# Side-chain changes in a minibinder against AlkB

The target was the bacterial alpha-ketoglutarate-dependent dioxygenase AlkB.

Target sequence: MVPGLLCLDRWLDEDDQRRLIAEIDAAPWSSQLRRRVQHYGHHYDYGNRGVGAAAAPPLPAWAMTLAQRLHNDGHFDRPPDQVIVNEYLPGQGISAHVDRVPTFGPVVASVSLLSACVMEFTHPEDKTRVPVRLEVGSLCVMTGPARFTWRHAIPARKTDPGPNGQTPRSRRVSVTLRTVL

Starting binder: MTPRQLRYYREGRRIIESKLTPEAKEGLRKLARETHRAGVTLRQFIIYIAMMPDKIVKELGREYAAQ

Predicted complex (target, then binder):
Amino acid sequence: MVPGLLCLDRWLDEDDQRRLIAEIDAAPWSSQLRRRVQHYGHHYDYGNRGVGAAAAPPLPAWAMTLAQRLHNDGHFDRPPDQVIVNEYLPGQGISAHVDRVPTFGPVVASVSLLSACVMEFTHPEDKTRVPVRLEVGSLCVMTGPARFTWRHAIPARKTDPGPNGQTPRSRRVSVTLRTVL
Amino acid sequence: MTPRQLRYYREGRRIIESKLTPEAKEGLRKLARETHRAGVTLRQFIIYIAMMPDKIVKELGREYAAQ
Repeated sequence: MVPGLLCLDRWLDEDDQRRLIAEIDAAPWSSQLRRRVQHYGHHYDYGNRGVGAAAAPPLPAWAMTLAQRLHNDGHFDRPPDQVIVNEYLPGQGISAHVDRVPTFGPVVASVSLLSACVMEFTHPEDKTRVPVRLEVGSLCVMTGPARFTWRHAIPARKTDPGPNGQTPRSRRVSVTLRTVL
Repeated sequence: MTPRQLRYYREGRRIIESKLTPEAKEGLRKLARETHRAGVTLRQFIIYIAMMPDKIVKELGREYAAQ
């Protein structure tokens, strides 16, 4: 168990998931990374700080709806103001990290769409590894140690462990919501 | 600090001083030490206390007091 991690299955119903994917896939994707991404609201500039030209488009209506719900549900003290959409194809992942502390607030939320995946949480000092399956339509909220201390990763692999052995991955989309300081 | 960060910092200090039980304060002190080893300064931790819903802050404090 990862302290400060809350996972809520079926946070979005199937109709909302379908509508959300349709909205996401109708918008342009960036290929700056190996995986495709979309940035909204506050675009954290990995190499171009303080330049207004790097500003991301405003939150679309679907993103504002998610942000408002996260606030109304009691997960954030105000609606988050930055949204990143990530696409993960089989074999793609994200290296172990903690979302940048000086830049982002104390709560990170992620919604999983299209397919499940196993995210791995690793404690930096004792190297404890905790696999967490992120189900389709689920919400994952990281606070406390899960936000500040444990590193999270999606291993770059084509299968995940499951109850009946290894399960192939398929296209997964995540929506990550954060507050920019 | 920016003016926004300073407002959060002052609010975080107020929450610690006036809204928390001694148990919750002790738990948050333990959490602050753990997160400091992970690179979170005490100033940033205090700012973060003001940026989380009160219920979450209190739950974290209680959980860490039991450790």

All structures and outcomes here were computed predictions, and none was tested experimentally.

## 1. Leu60→Tyr

Taken alone, the Leu60→Tyr variant was predicted to bind less tightly than the starting design, which remained the current lead. In binder helix 4, Leu60 had rested against target Gly144. Tyrosine kept that contact and added hydrogen bonds to target Thr143 and the Gly144 backbone. Elsewhere, binder Arg4 gained a salt bridge to target Asp81, while binder Pro53 left target Asp77. The bulky ring may have disturbed the fit more than the new bonds could repay.

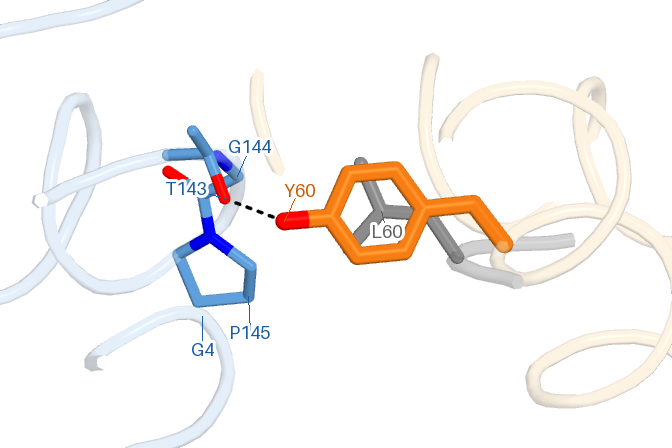
Leu60→Tyr near target Thr143, Gly144 and Pro145, with the old side chain gray, the new one orange and target residues blue. Dashes in these pictures mark polar contacts in a single prediction; a bond that most other predictions lack is treated as absent in the text.

## 2. Arg4→Lys

The binder was changed by Arg4→Lys, and predicted binding improved. In helix 1, arginine had sat near the like charge of target Arg78. Lysine instead hydrogen-bonded to the backbone of target Val180 and lay against Leu181. Binder Tyr8, Gln44 and Phe45 also gained contacts with target Leu181, Val101 and Phe148, respectively. Since lysine is also positive, the benefit probably came from better placement of the charge. This variant became the current lead.

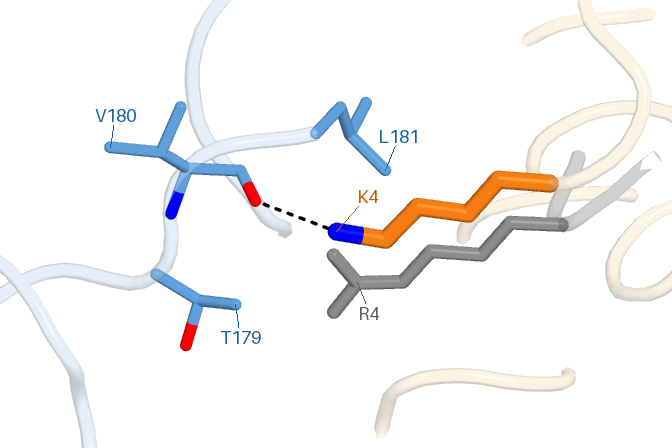
Arg4→Lys beside target Thr179, Val180 and Leu181.

## 3. Gly61→Ala

The binder bearing Gly61→Ala was expected to stick about as well as the current lead, which was retained. Neither residue at this helix 4 position made lasting contact with the target. Binder Phe45 lost touch with target Phe148 at no evident cost.

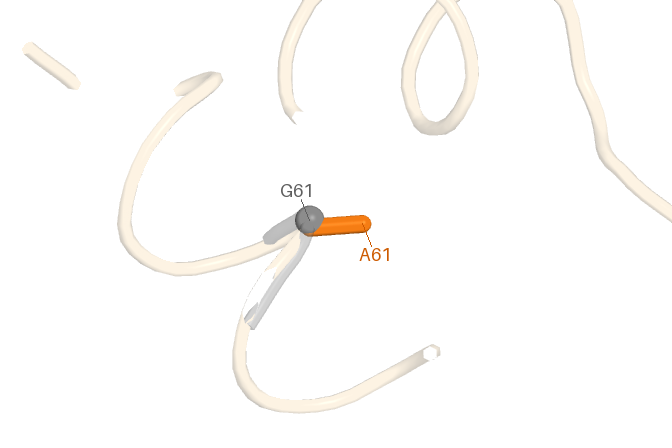
Gly61→Ala, with no target residue near enough to draw.

## 4. Thr35→Val + Val40→Leu

Thr35→Val + Val40→Leu sent computed binding down relative to the current lead, and the pair was dropped. Binder position 35, in helix 2, still met target Phe148, and loop position 40 still met target Val101. Binder Glu34 gained a hydrogen bond to target His123. However, target Val101 lost its contact with binder Gln44 and its backbone hydrogen bond with Tyr48, and binder Ala38 left target Thr149. The longer leucine may have displaced its neighbours, or the threonine hydroxyl may have mattered; neither change was tried alone.

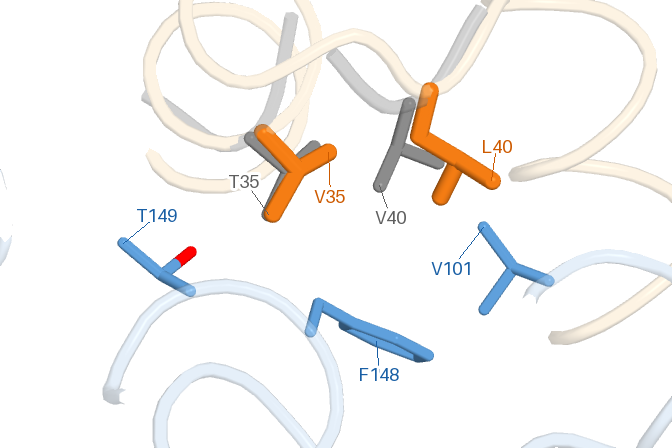
Thr35→Val + Val40→Leu with target Val101, Phe148 and Thr149.

## 5. Met52→Ala

With Met52→Ala, the binder ranked far below the current lead in predicted binding. This loop position still touched target Pro106, and binder Glu34 and Val40 gained contacts. But binder Lys4 lost its hydrogen bond to target Val180, and binder Gln44 and Phe45 lost their contacts. These scattered effects suggested that methionine's bulk helped seat the binder as a whole.

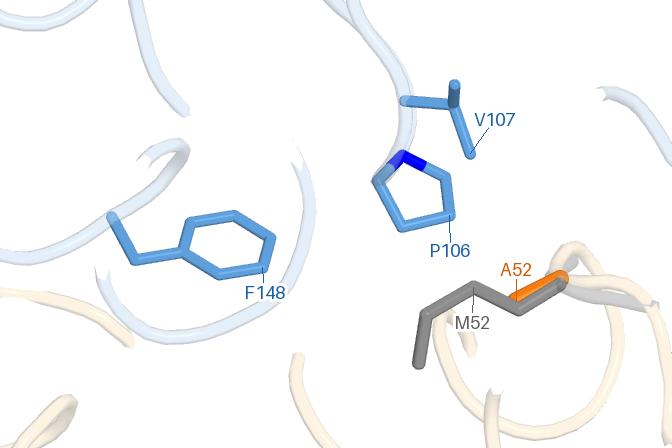
Met52→Ala near target Pro106, Val107 and Phe148.

## 6. Ile47→Trp

The Ile47→Trp change severely compromised modelled affinity relative to the current lead. In binder helix 3, isoleucine had only grazed target Leu181, whereas tryptophan pressed against it. Binder Val40 reached target Phe148, but binder Ala38, Gln44 and Phe45 lost their contacts. The large indole probably gained its local contact at the expense of the surrounding fit.

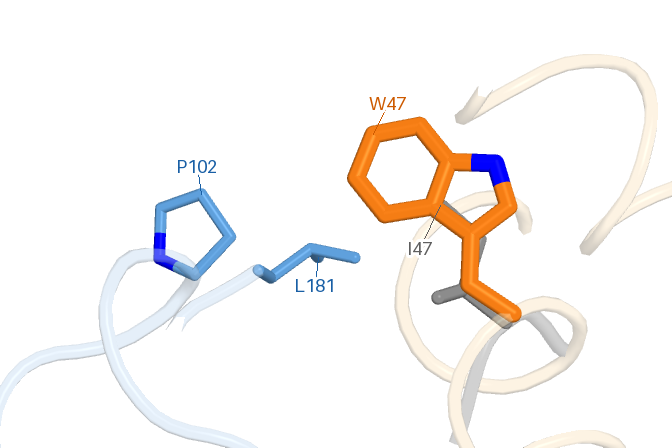
Ile47→Trp beside target Pro102 and Leu181.

## 7. Asp54→Leu + Leu60→His

The Asp54→Leu + Leu60→His variant was predicted to bind more tightly than the current lead, and both helix 4 changes were carried forward. Position 54 had no stable target contact before or after. His60 kept leucine's contact with target Gly144 and also lay against Thr143, hydrogen-bonding to it. Binder Glu34 gained a hydrogen bond to target Thr149, and binder Val40 met target Phe148, while binder Ala38, Gln44 and Phe45 lost contacts.

Tyrosine had also bonded to target Thr143, so that bond alone was no explanation. The smaller histidine may have supplied it with less crowding, but its contribution could not be separated from that of Leu54.

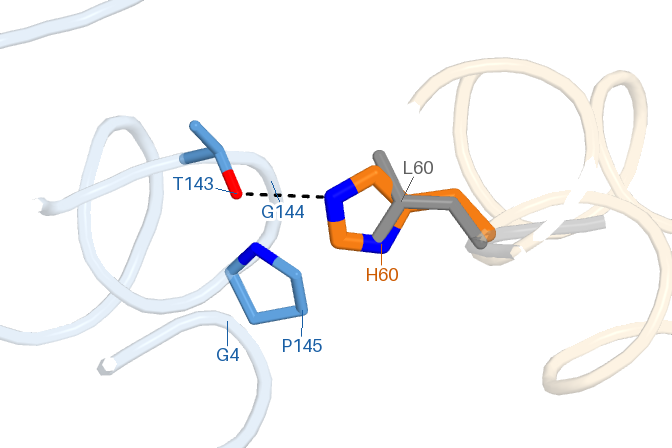
Leu60→His near target Thr143, Gly144 and Pro145.

## 8. Gln44→Leu

The binder was changed by Gln44→Leu, and stronger predicted binding followed. In helix 3, glutamine had merely brushed target Val101 and Pro102. Leucine settled against Pro102, with no other contacts altered. A hydrocarbon side chain plausibly suited this nonpolar patch better than a polar amide did. This variant became the current lead.

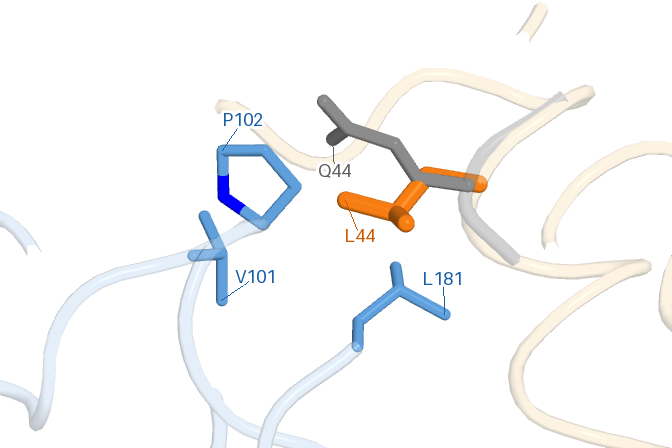
Gln44→Leu with target Val101, Pro102 and Leu181.

## 9. Ala24→Glu

The binder bearing Ala24→Glu was expected to hold the target about as well as the current lead, and the change was not kept. This helix 2 position engaged the target in neither form, so the added charge presumably had little to act on.

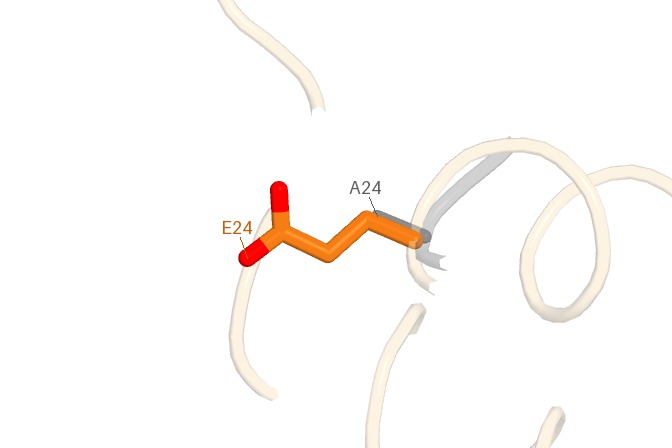
Ala24→Glu, with no target residue within drawing range.

## 10. Met52→Leu

Met52→Leu brought computed binding sharply down against the current lead. The loop residue lost its contact with target Pro106, and the binder shifted on the target. Binder Gln5 and Tyr8 came away from target Leu181, and binder Glu34 lost its hydrogen bond to target Thr149. Although similarly hydrophobic, branched leucine may have fitted less readily than flexible methionine in this sequence.

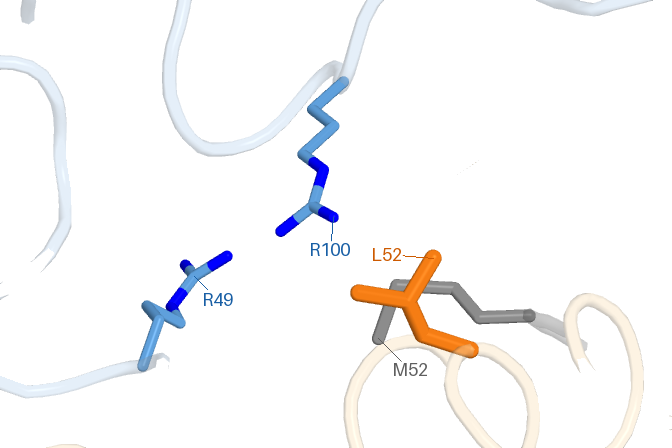
Met52→Leu with target Arg49 and Arg100, the old binder superimposed on the new pose.

## 11. Lys25→Arg

With Lys25→Arg, the binder ranked alongside the current lead in predicted binding and did not replace it. The swap preserved a positive charge in helix 2, where neither side chain made a persistent target contact.

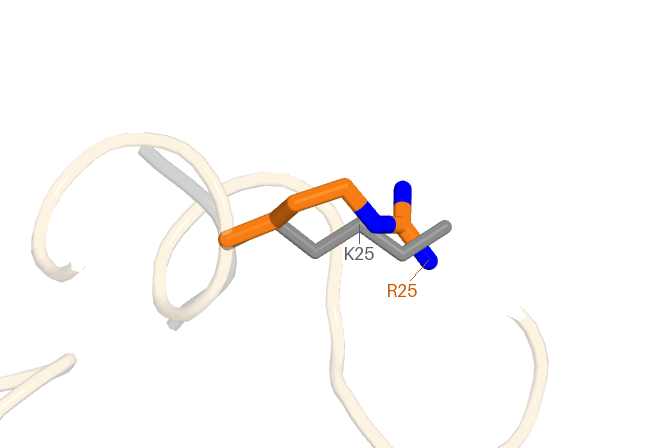
Lys25→Arg, with no target residue close enough to show.

## 12. Met51→Ala

The Met51→Ala change reduced modelled affinity relative to the current lead. From binder helix 3, methionine had spanned target Pro106, Thr179 and Leu181, while alanine reached only Pro106. Binder Tyr48 gained contact with target Leu181 as binder Ile47 lost it, which apparently did not make up for the long nonpolar side chain.

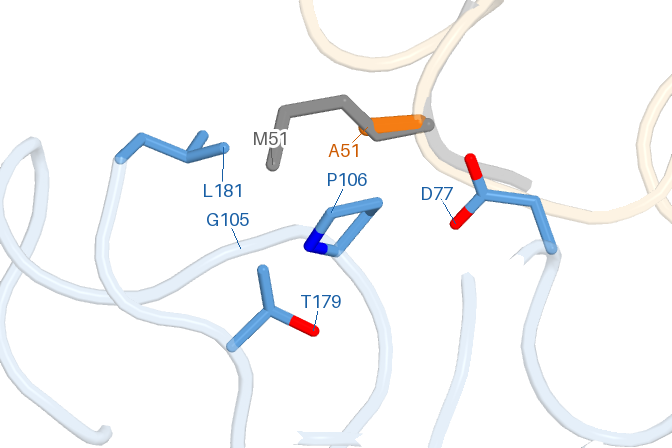
Met51→Ala among target residues including Pro106, Thr179 and Leu181.

## 13. Leu6→Arg + Met52→Leu

The Leu6→Arg + Met52→Leu variant was predicted to bind about as tightly as the current lead, which stayed in place. Position 6, in helix 1, had no regular target partner either way. This time Leu52 preserved the loop's contact with target Pro106, although binder Ile56 left target Thr143. Leucine could therefore serve at position 52 alongside Arg6, but the contacts did not explain why.

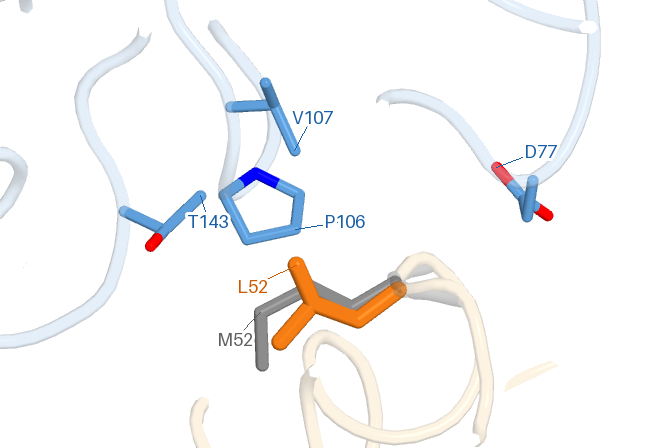
Met52→Leu near target Asp77, Pro106, Val107 and Thr143.

## 14. Ile47→Ala

The binder was changed by Ile47→Ala, with no net effect on predicted binding, so the current lead stood. Alanine gave up the helix 3 contact that isoleucine by now made with target Leu181, and binder Ile56 left target His75. Position 47 thus seemed to tolerate trimming much better than added bulk, though the two were tried on different leads.

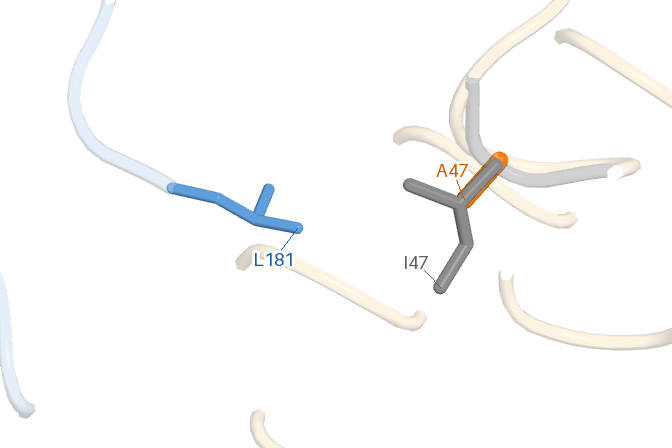
Ile47→Ala beside target Leu181.

## 15. Ala50→Ile

The binder bearing Ala50→Ile was expected to stick far worse than the current lead. In helix 3, alanine had lightly touched target Asp77. The variant could not be placed reliably on the target, leaving no new contacts to interpret. A branched side chain may simply have lacked room.

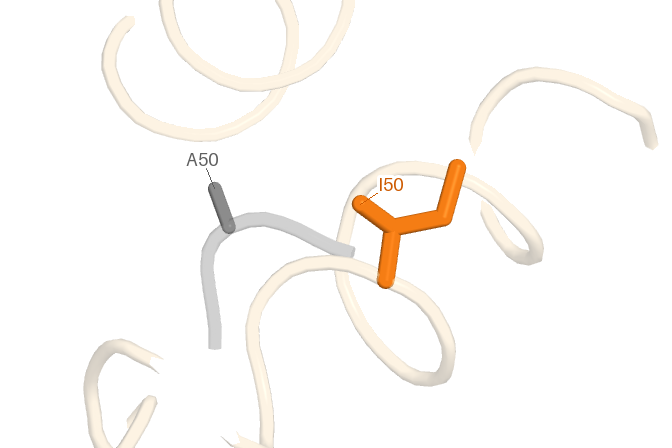
Ala50→Ile overlaid on the earlier design's pose, with no target residue near enough to draw.

## The final design and what the predictions favored

The best design was variant 8, carrying Arg4→Lys + Gln44→Leu + Asp54→Leu + Leu60→His. Its predicted binding was far better than that of the starting design, and its interface was modelled with confidence.

Final binder: MTPKQLRYYREGRRIIESKLTPEAKEGLRKLARETHRAGVTLRLFIIYIAMMPLKIVKEHGREYAAQ

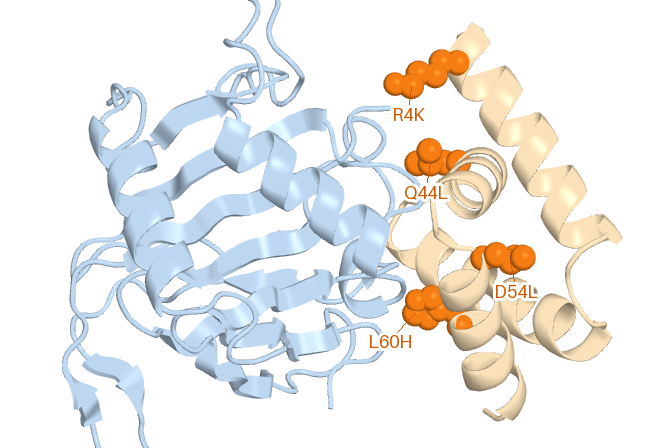
The final complex, with the target pale blue, the binder pale orange and side chains that differ from the start as orange spheres.

The predictions favored a largely nonpolar centre on binder helix 3 and the following loop. Leucine was preferred to glutamine at position 44, against target Pro102. The long Met51 bridged target Pro106, Thr179 and Leu181, and methionine was the most dependable residue at position 52. Binder Tyr48, never varied, touched target Val101, Gly105, Pro106 and Phe148 and hydrogen-bonded to the Phe104 backbone.

Around this centre, the favored design had well-placed polar groups: Lys4 at the backbone of target Val180, and His60, tested only with Leu54, at target Thr143. Binder Glu34 hydrogen-bonded to target Thr149 and binder Arg37 paired with target Glu125, though neither was varied.

The predictions disfavored added bulk at binder positions 47 and 50, tyrosine at 60, alanine at 51 or 52, and Thr35→Val + Val40→Leu. Changes at the noncontacting positions 24, 25 and 61 made little difference. An extra contact or hydrogen bond appeared to help only when the side chain also suited the space around it.